The target is a bacterial RNA polymerase sigma factor of the sigma-70 family.

Target sequence: MKTEDFYRRYGNMILSIAYRITGNNADAWDILQDTVLEFEKRKPEGNIKAWAGKVATNKAINLVKKENRIIDPPDIEVDSVERKLEKKEIGKIVNDALLTLSPIERAVVTLKKYENMSHREIARVLEITEENSRVILMRSLKKLKRVLEPLIGGVL

Starting minibinder sequence: MSEEEKEKEKLKKLAKLAKNPKSPDEAFFDLLVMEMQVNSEEIRKLVKEALKEYIKEQRKKRKK

Folding the sequences together gives this model.
């Protein structure tokens, strides 16, 4: 697979994973760039999707761990103005809620619910057991429901 | 895949949630993801109604 084809096929997946784990658009683009460069250097074979998911996830988790002392919880800032017409309000609320989870919890939720990976695939990507992937997901979604239910109820 | 085919797949997912319910926490999050991904206002309205019903039912359980 050529590097351009890798970027076209997996670039959006890599950005999605990186953004949801780091919460930072600039970091997500940096991780995409670094992942593409690593693909070009290593030229992996076999399951390229799983490789890309693993590399992006690991880079994102490592970045968050490195910056963890200075990472503030997500603020619900006063919106700069009238985003009342924006249909993506639920999306922002959900993405902010993901940031209340640990990096591994964000990774499991992202890979399972947004990238549609099986627990077997997640286990391989994160180097955890399938059972741990299921338990982490269950606990993460319970935490997310507690945070999201009142917020979503207010905007429906 | 055409936009119509994507919307039909989302309708199938909604029907599947109704017939084979996952845990309540998982169903809630799946509905949120579906609402964010749907393009048809008709389907989005159905998903929002399902979200409203879910929240209403969860509030009843907490008041026991």
């Amino acid at each position: 697979m050529k590097t351009e084809d890798f970027y076209r096929r997996y670039g959006n997946m890599i950005l999605s994973i990186a953004y949801r784990i780091t919460g930072n658009n600039a970091d997500a683009w940096d991780i995409l760039q670094d992942t593409v460069l690593e693909f070009e250097k290593r030229k992996p074979e076999g399951n390229i999707k799983a490789w890309a998911g693993k590399v992006a996830t690991n880079k994102a988790i490592n970045l968050v761990k490195k910056e963890n002392r200075i990472i503030d919880p997500p603020d619900i800032e006063v919106d700069s103005v009238e985003r009342k017409l924006e249909k993506k309000e639920i999306g922002k609320i959900v993405n902010d809620a993901l940031l209340t989870l640990s990096p591994i919890e964000r990774a499991v939720v992202t890979l399972k619910k947004y990238e549609n990976m099986s627990h077997r695939e997640i286990a391989r990507v994160l180097e955890i057991t399938e059972e741990n992937s299921r338990v982490i997901l269950m606990r993460s979604l319970k935490k997310l429901k507690r945070v999201l239910e009142p917020l979503i109820g207010g905007v429906l | 895949m055409s936009e119509e085919e994507k919307e039909k797949e989302k309708l199938k997912k909604l029907a599947k949630l109704a017939k084979n319910p996952k845990s309540p926490d998982e169903a809630f999050f799946d509905l949120l993801v579906m609402e964010m991904q749907v393009n048809s206002e008709e389907i989005r309205k159905l998903v929002k109604e399902a979200l409203k019903e879910y929240i209403k039912e969860q509030r009843k359980k907490r008041k026991k």

All structures and outcomes here are computed predictions about the interface, and none has been checked by experiment.

## Round 1: Lys52 and Gln58

The mutations p.Lys52Asp and p.Gln58Asp both fall in the binder's third helix. Lys52 rests against target Leu156, and Gln58 forms a hydrogen bond with target Lys145.

The pair is predicted to destabilize the complex, so the starting design remains the running best. The variant has no reliable binding pose. Aspartate may be too short to replace either contact, but the two effects cannot be separated.

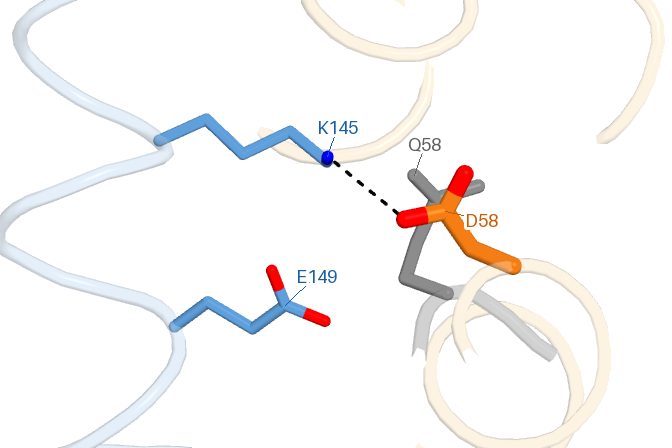
The site of p.Gln58Asp, with the old side chain in gray, the new one in orange, and target Lys145 and Glu149 in blue. Here and below, any dashes link polar atoms that lie close in one sampled model; the text counts only contacts that most of the models share.

## Round 2: Asp30

In the binder's second helix, p.Asp30Pro replaces a residue that forms a salt bridge with target Lys113.

The result is a large predicted loss, with no dependable pose. Proline removes the charge and lacks the backbone amide hydrogen that a helix needs, so it probably both breaks the bridge and distorts the helix.

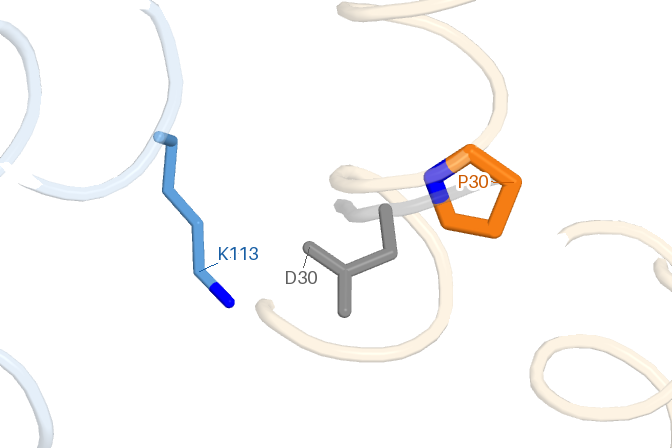
The p.Asp30Pro variant overlaid on the earlier pose, beside target Lys113.

## Round 3: Phe29

Binder Phe29, also in the second helix, nestles among target Val94, Val109, Lys113, Tyr114, Leu141, Leu144 and Leu148. The mutation p.Phe29Leu exchanges its ring for a branched hydrophobic chain.

This is expected to reduce affinity sharply. The binder can no longer be placed with confidence, which suggests that hydrophobicity alone is insufficient: leucine probably leaves part of this broad pocket empty.

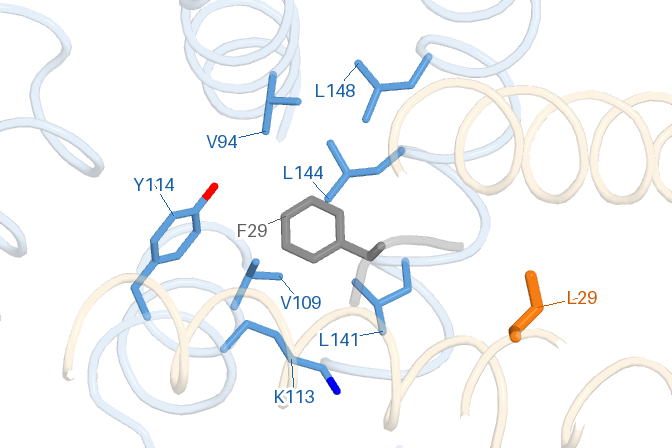
The p.Phe29Leu variant on the earlier pose, among target Val94, Val109, Tyr114 and Leu144.

## Round 4: Phe29 and Leu51

Here p.Phe29Tyr adds a hydroxyl to the ring in that pocket, while p.Leu51Ile alters a third-helix residue that only grazes target Leu156.

Together they are predicted to stabilize the complex, and both enter the running best. Tyr29 keeps the ring's contacts and adds a hydrogen bond to target Tyr114, while Ile51 settles against Leu156. Binder Lys22 also no longer lies near the like charge of target Lys113. The hydrogen bond and the closer packing are both plausible contributors, so neither mutation takes sole credit.

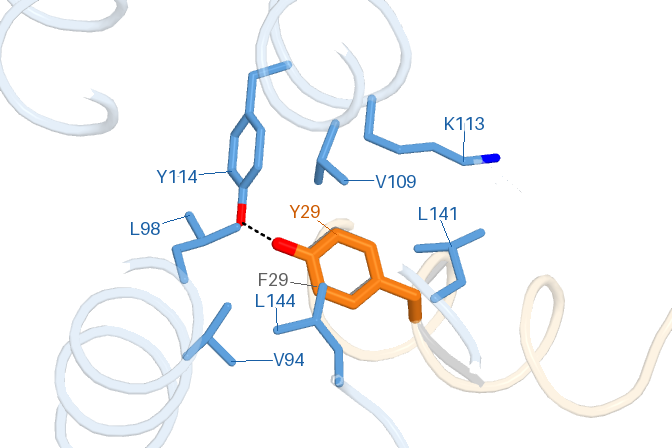
The site of p.Phe29Tyr, with target Val94, Leu98, Val109, Lys113 and Tyr114.

## Round 5: Arg44

The mutation p.Arg44Glu reverses a charge in the binder's third helix, at a residue with no lasting contact with the target.

It is predicted to destabilize the complex severely, leaving no trustworthy pose, and is dropped. Interface contacts do not explain this. An effect on the binder's own fold or overall charge is possible.

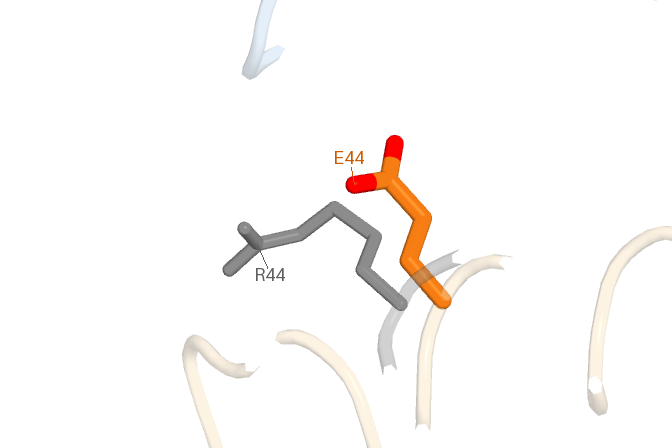
The p.Arg44Glu variant on the earlier pose, with no target residue near enough to draw.

## Round 6: Tyr29 and Ile51

With p.Tyr29Glu, an acid replaces the pocket ring that bonds to target Tyr114. Alongside it, p.Ile51Leu restores the original residue next to target Leu156.

A large predicted loss follows, and no clear pose emerges. The starting design accommodates Leu51, so suspicion falls on Glu29, whose charge would be costly to bury among valines and leucines.

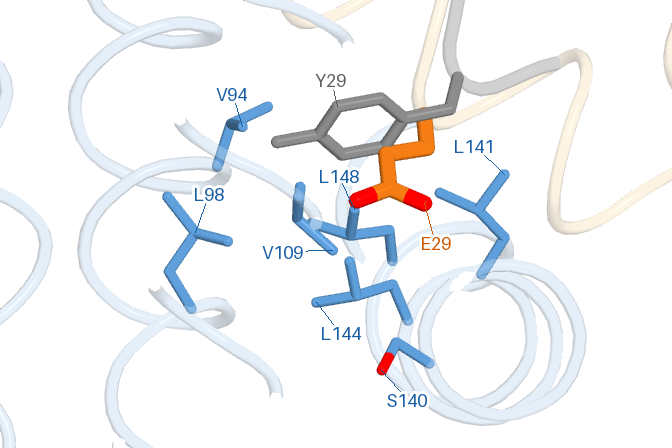
The p.Tyr29Glu site overlaid on the earlier pose, with target Val94, Val109, Leu141 and Leu144.

## Round 7: Asp25 and Phe28

The second helix receives p.Asp25Glu and p.Phe28Leu. Asp25 lies against target Leu141, Lys142 and Lys145, forming a salt bridge with the last. Phe28 touches target Lys145, Leu148, Glu149 and Ile152.

Predicted affinity is essentially unchanged, and the running best stands. Glu25 keeps the packing but loses the bridge, and Leu28 reaches only Lys145. Binder Tyr54 and Gln58 also let go of target Lys145, as binder Ile55 does of target Glu149. The contacts do not explain why this costs so little, though it suggests that the patch is forgiving.

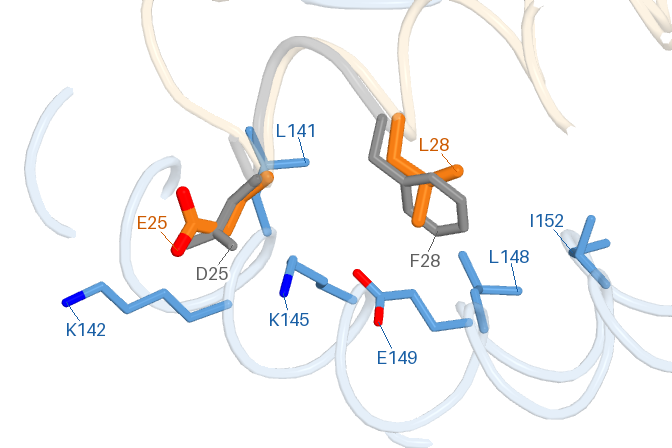
The sites of p.Asp25Glu and p.Phe28Leu, with target Leu141, Lys145, Leu148 and Ile152.

## Round 8: Asp25 and Leu32

Aromatic rings enter the second helix through p.Asp25Tyr and p.Leu32Trp. Asp25 pairs with target Lys145, while Leu32 in the running best fits against target Val94, Leu148 and Ile152.

The combination is expected to reduce affinity greatly, and its pose is uncertain. Tryptophan may be too bulky for the space that leucine occupies, although a contribution from Tyr25 cannot be excluded.

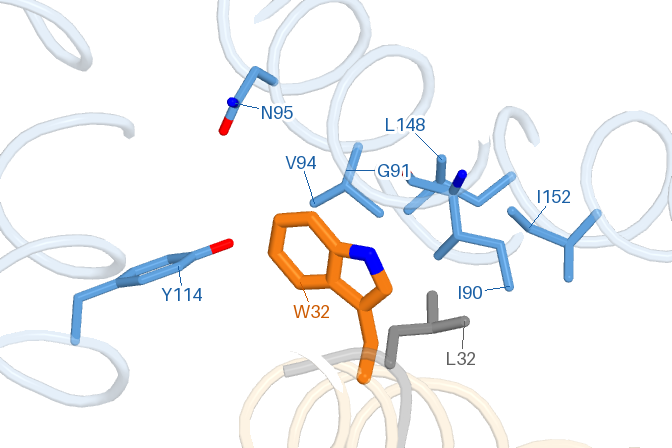
The p.Leu32Trp site on the earlier pose, with target Ile90, Val94, Leu148 and Ile152.

## Round 9: Glu35

Binder Glu35, in the second helix, leans on target Ile90. The mutation p.Glu35Tyr gives it an uncharged aromatic side chain.

The predicted stability of the complex stays about level, and the mutation is not kept. Tyr35 touches target Lys87 and Ile90 and forms a hydrogen bond with target Glu86. Elsewhere, binder Asp30 packs against target Lys113 and binder Lys48 bridges to Glu86, but binder Arg44 approaches the like charge of Lys87. That repulsion may offset the added contacts.

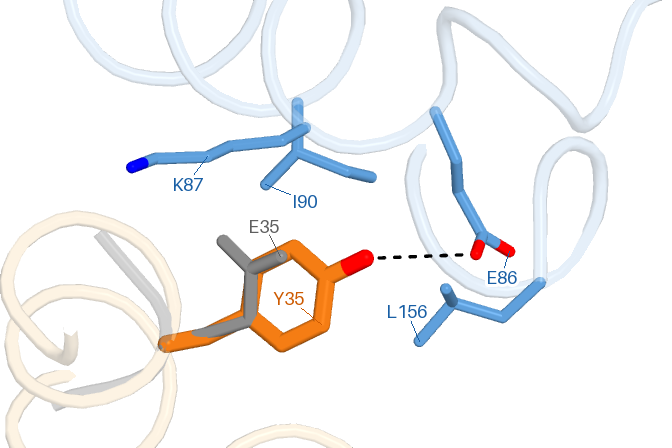
The site of p.Glu35Tyr, with target Glu86, Lys87, Ile90 and Leu156.

## Round 10: Tyr29 and Ile55

The mutation p.Tyr29Val shrinks the residue in the target's hydrophobic pocket. Its partner, p.Ile55Trp, enlarges a third-helix residue that touches target Glu149 and Ile152.

The pair is predicted to destabilize the complex strongly, and no convincing pose is found. Valine probably underfills the pocket, as leucine appears to in round 3, and Trp55 may add crowding of its own.

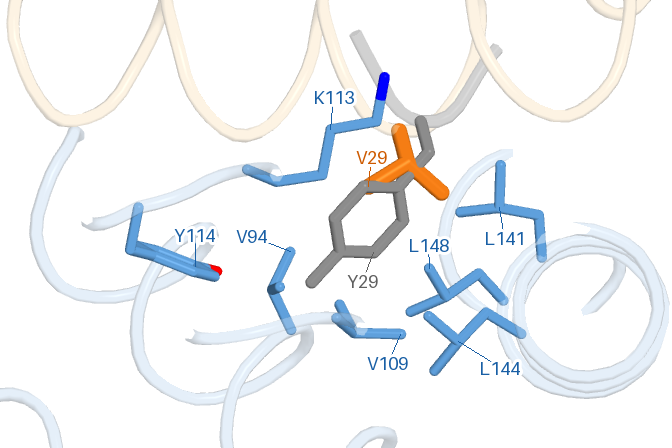
The site of p.Tyr29Val, with target Val94, Val109, Tyr114 and Leu144.

## Round 11: Arg62

Near the end of the binder's third helix, Arg62 forms a salt bridge with target Glu149. The mutation p.Arg62Lys swaps one basic side chain for another.

There is no appreciable predicted gain or loss, so arginine stays. Lys62 makes the same bridge, suggesting that either long, positively charged side chain serves here.

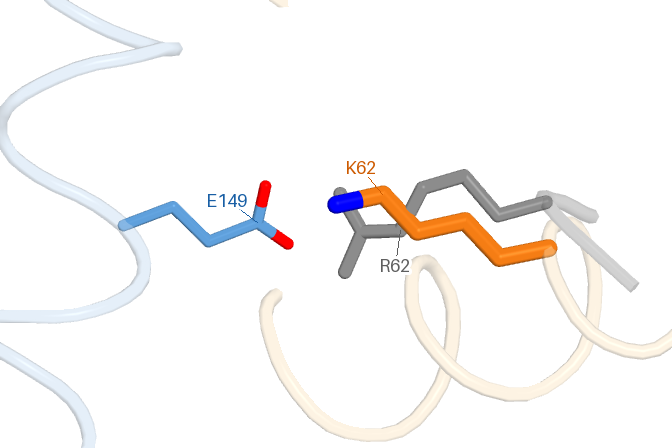
The site of p.Arg62Lys, with target Glu149.

## Round 12: Glu26 and Tyr29

This round combines p.Glu26Met with p.Tyr29Asp. Binder Glu26 touches target Leu141 and forms a salt bridge with target Lys113, one helical turn from Tyr29 in its pocket.

The predicted loss is large, and the binder finds no settled position. Methionine cannot keep the bridge, and aspartate would bring a short, charged group into nonpolar surroundings. Either or both could be responsible.

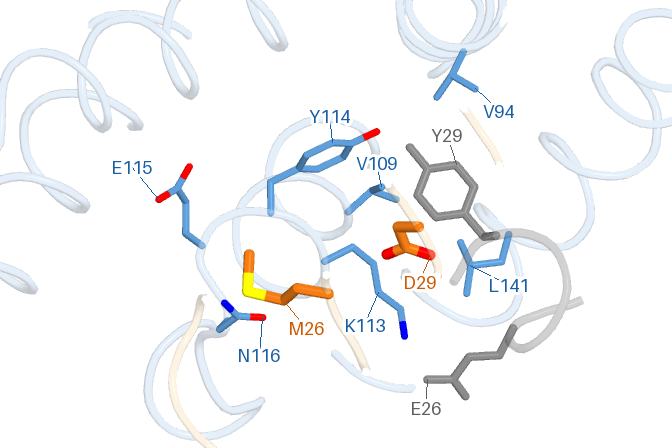
The variant with p.Glu26Met and p.Tyr29Asp on the earlier pose, near target Val109, Lys113, Tyr114 and Leu141.

## Round 13: Leu32 and Arg62

With p.Leu32Ile, the branch point moves in a side chain that touches target Val94, Leu148 and Ile152. With p.Arg62Thr, a small polar residue replaces the partner of target Glu149.

These mutations are expected to reduce affinity and are set aside. Ile32 only brushes target Ile90, Val94, Leu148 and Ile152, and Thr62 makes no persistent contact. Binder Lys22 also returns to the vicinity of target Lys113. Looser packing, the missing bridge and charge repulsion may all play a part.

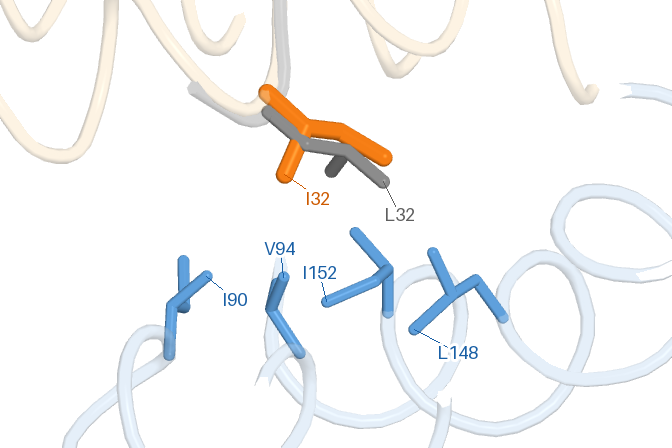
The site of p.Leu32Ile, with target Ile90, Val94, Leu148 and Ile152.

## Round 14: Phe28 and Tyr29

Adjacent binder rings are replaced by p.Phe28Leu and p.Tyr29Glu. Phe28 lies along the target helix from Lys145 to Ile152, and Tyr29 fills the pocket beside target Tyr114.

The change is predicted to destabilize the complex greatly, with no reliable pose. Leu28 is tolerated in round 7, whereas Glu29 also features in the predicted loss of round 6, so the acid in the pocket is the likelier cause.

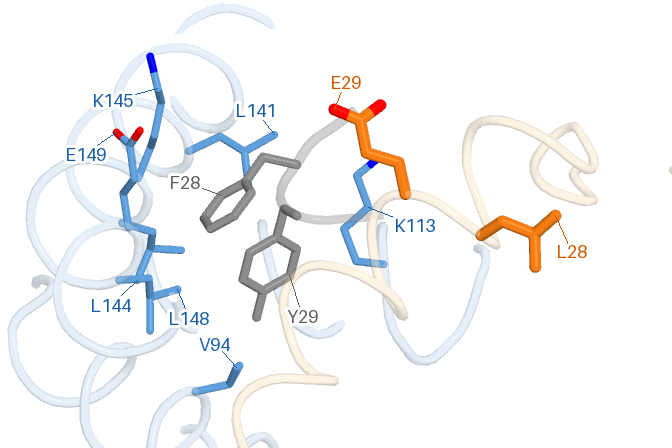
The variant with p.Phe28Leu and p.Tyr29Glu on the earlier pose, near target Val94, Leu144, Lys145 and Leu148.

## Round 15: Leu32 and Val33

The mutation p.Leu32Glu puts a charge where the binder meets target Val94, Leu148 and Ile152. Next to it, p.Val33Met lengthens a side chain resting on target Tyr114.

A steep predicted loss results, and the pose is unresolved. Glutamate would probably shed water against this hydrophobic patch without gaining a charged partner. The effect of Met33 alone is unknown.

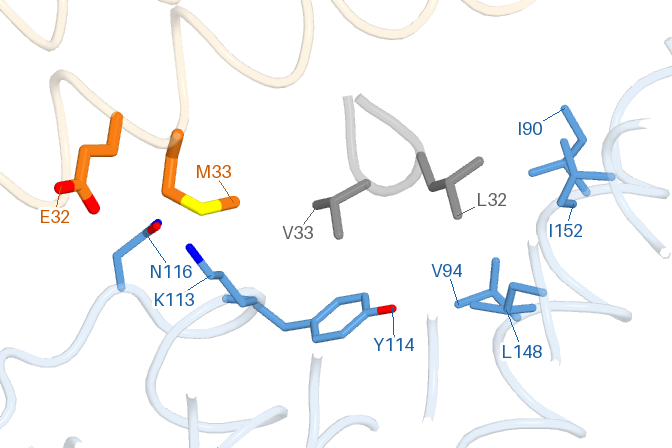
The variant with p.Leu32Glu and p.Val33Met on the earlier pose, near target Val94, Tyr114, Leu148 and Ile152.

## Round 16: Leu17 and Glu35

In the binder's first helix, p.Leu17Lys changes a residue that has no regular target contact. In the second, p.Glu35Leu changes the neighbor of target Ile90.

The pair is expected to enhance affinity, and both mutations join the running best. Leu35 still touches Ile90, while Lys17 sits near the like charge of target Lys113. Binder Asp30 gains packing against Lys113, and binder Asp25 loses touch with target Lys142. A nonpolar partner for Ile90 is a plausible benefit, but tyrosine there makes little difference in round 9, and neither of the present mutations is tested alone.

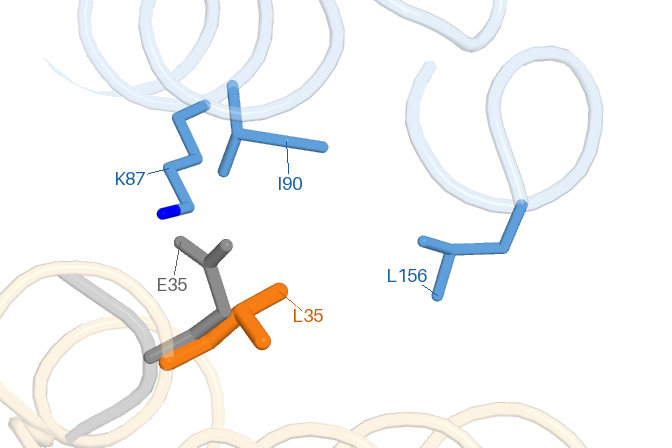
The site of p.Glu35Leu, with target Lys87, Ile90 and Leu156.

## Round 17: Tyr29 and Leu32

Here p.Tyr29His puts a smaller ring in the pocket beside target Tyr114, and p.Leu32Asn puts an amide where leucine meets target Val94, Leu148 and Ile152.

Together they are expected to reduce affinity drastically, and neither is kept. No pose is well defined. Both side chains are more polar than those they replace, which probably suits this hydrophobic surface poorly.

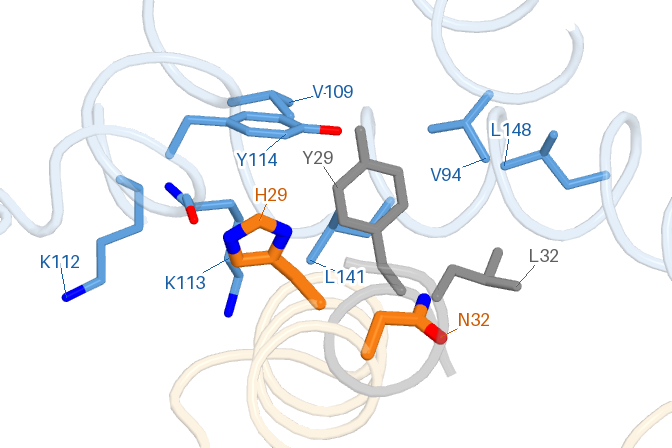
The variant with p.Tyr29His and p.Leu32Asn on the earlier pose, near target Val94, Val109, Tyr114 and Leu148.

## Round 18: Asp25

In the running best, binder Asp25 forms a salt bridge with target Lys145. The mutation p.Asp25Phe trades its charge for a nonpolar ring.

This brings a predicted gain and is carried forward. Phe25 lies against target Leu141, Leu144, Lys145, Leu148 and Leu156, and the binder shifts on the target. Binder Pro24 now meets Leu156, while binder Phe28 leaves Lys145 and Leu148 to rest against target Val81 and Ile152. Binder Lys17 moves away from target Lys113. The added hydrophobic burial probably outweighs the lost bridge. This tolerance of a ring also points to Trp32 as the trouble in round 8, although tyrosine need not behave like phenylalanine.

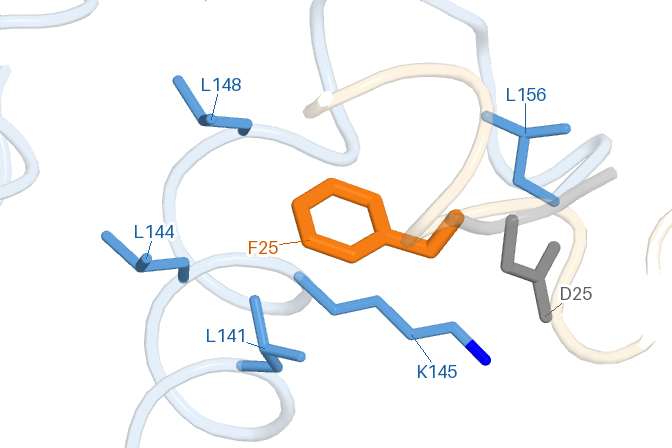
The site of p.Asp25Phe, with the old binder overlaid on the new pose, among target Leu141, Leu144, Lys145, Leu148 and Leu156.

## What the predictions favor

The overall best design carries p.Leu17Lys, p.Asp25Phe, p.Phe29Tyr, p.Glu35Leu and p.Leu51Ile. It shows a large predicted gain over the start, and its interface is modelled with confidence.

Final sequence: MSEEEKEKEKLKKLAKKAKNPKSPFEAFYDLLVMLMQVNSEEIRKLVKEAIKEYIKEQRKKRKK

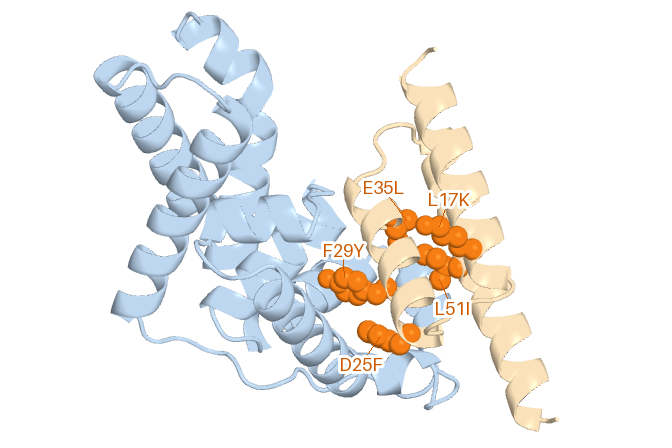
The whole final complex, with the target in pale blue, the binder in pale orange, and side chains that differ from the start as orange spheres.

The predictions favor a binder whose second helix presents large, mostly nonpolar side chains to the target's hydrophobic surface. Position 29 calls for phenylalanine or tyrosine in the pocket around target Val109, Leu144 and Leu148, where tyrosine can also bond to target Tyr114. Position 25 does better with phenylalanine than with aspartate, the only predicted gain traced to a single mutation. Leucine is favored at position 32, finally beside target Ile90 and Val94, although every alternative is tried with a second mutation. Before the pose shifts, positions 28 and 35 appear more permissive.

Around this core, binder Glu26 and Asp30 supply acidic partners for target Lys113, binder Val33 and Gln37 meet target Tyr114, and binder Met36 covers target Gly91 and Val94. The third helix has new partners in the final pose: its Ile51 and Ile55 touch target Leu85 and Val81 respectively, its Lys52 bridges to target Glu86, and its Arg59 to target Asp79 and Glu82. Binder Arg62 now rests on target Val155, so its earlier bridge is not a fixed requirement.

The predictions argue against smaller or charged residues at position 29, polar or very bulky ones at 32, and proline at 30. They also disfavor glutamate at 44, a reminder that a binder residue can matter without steadily touching the target.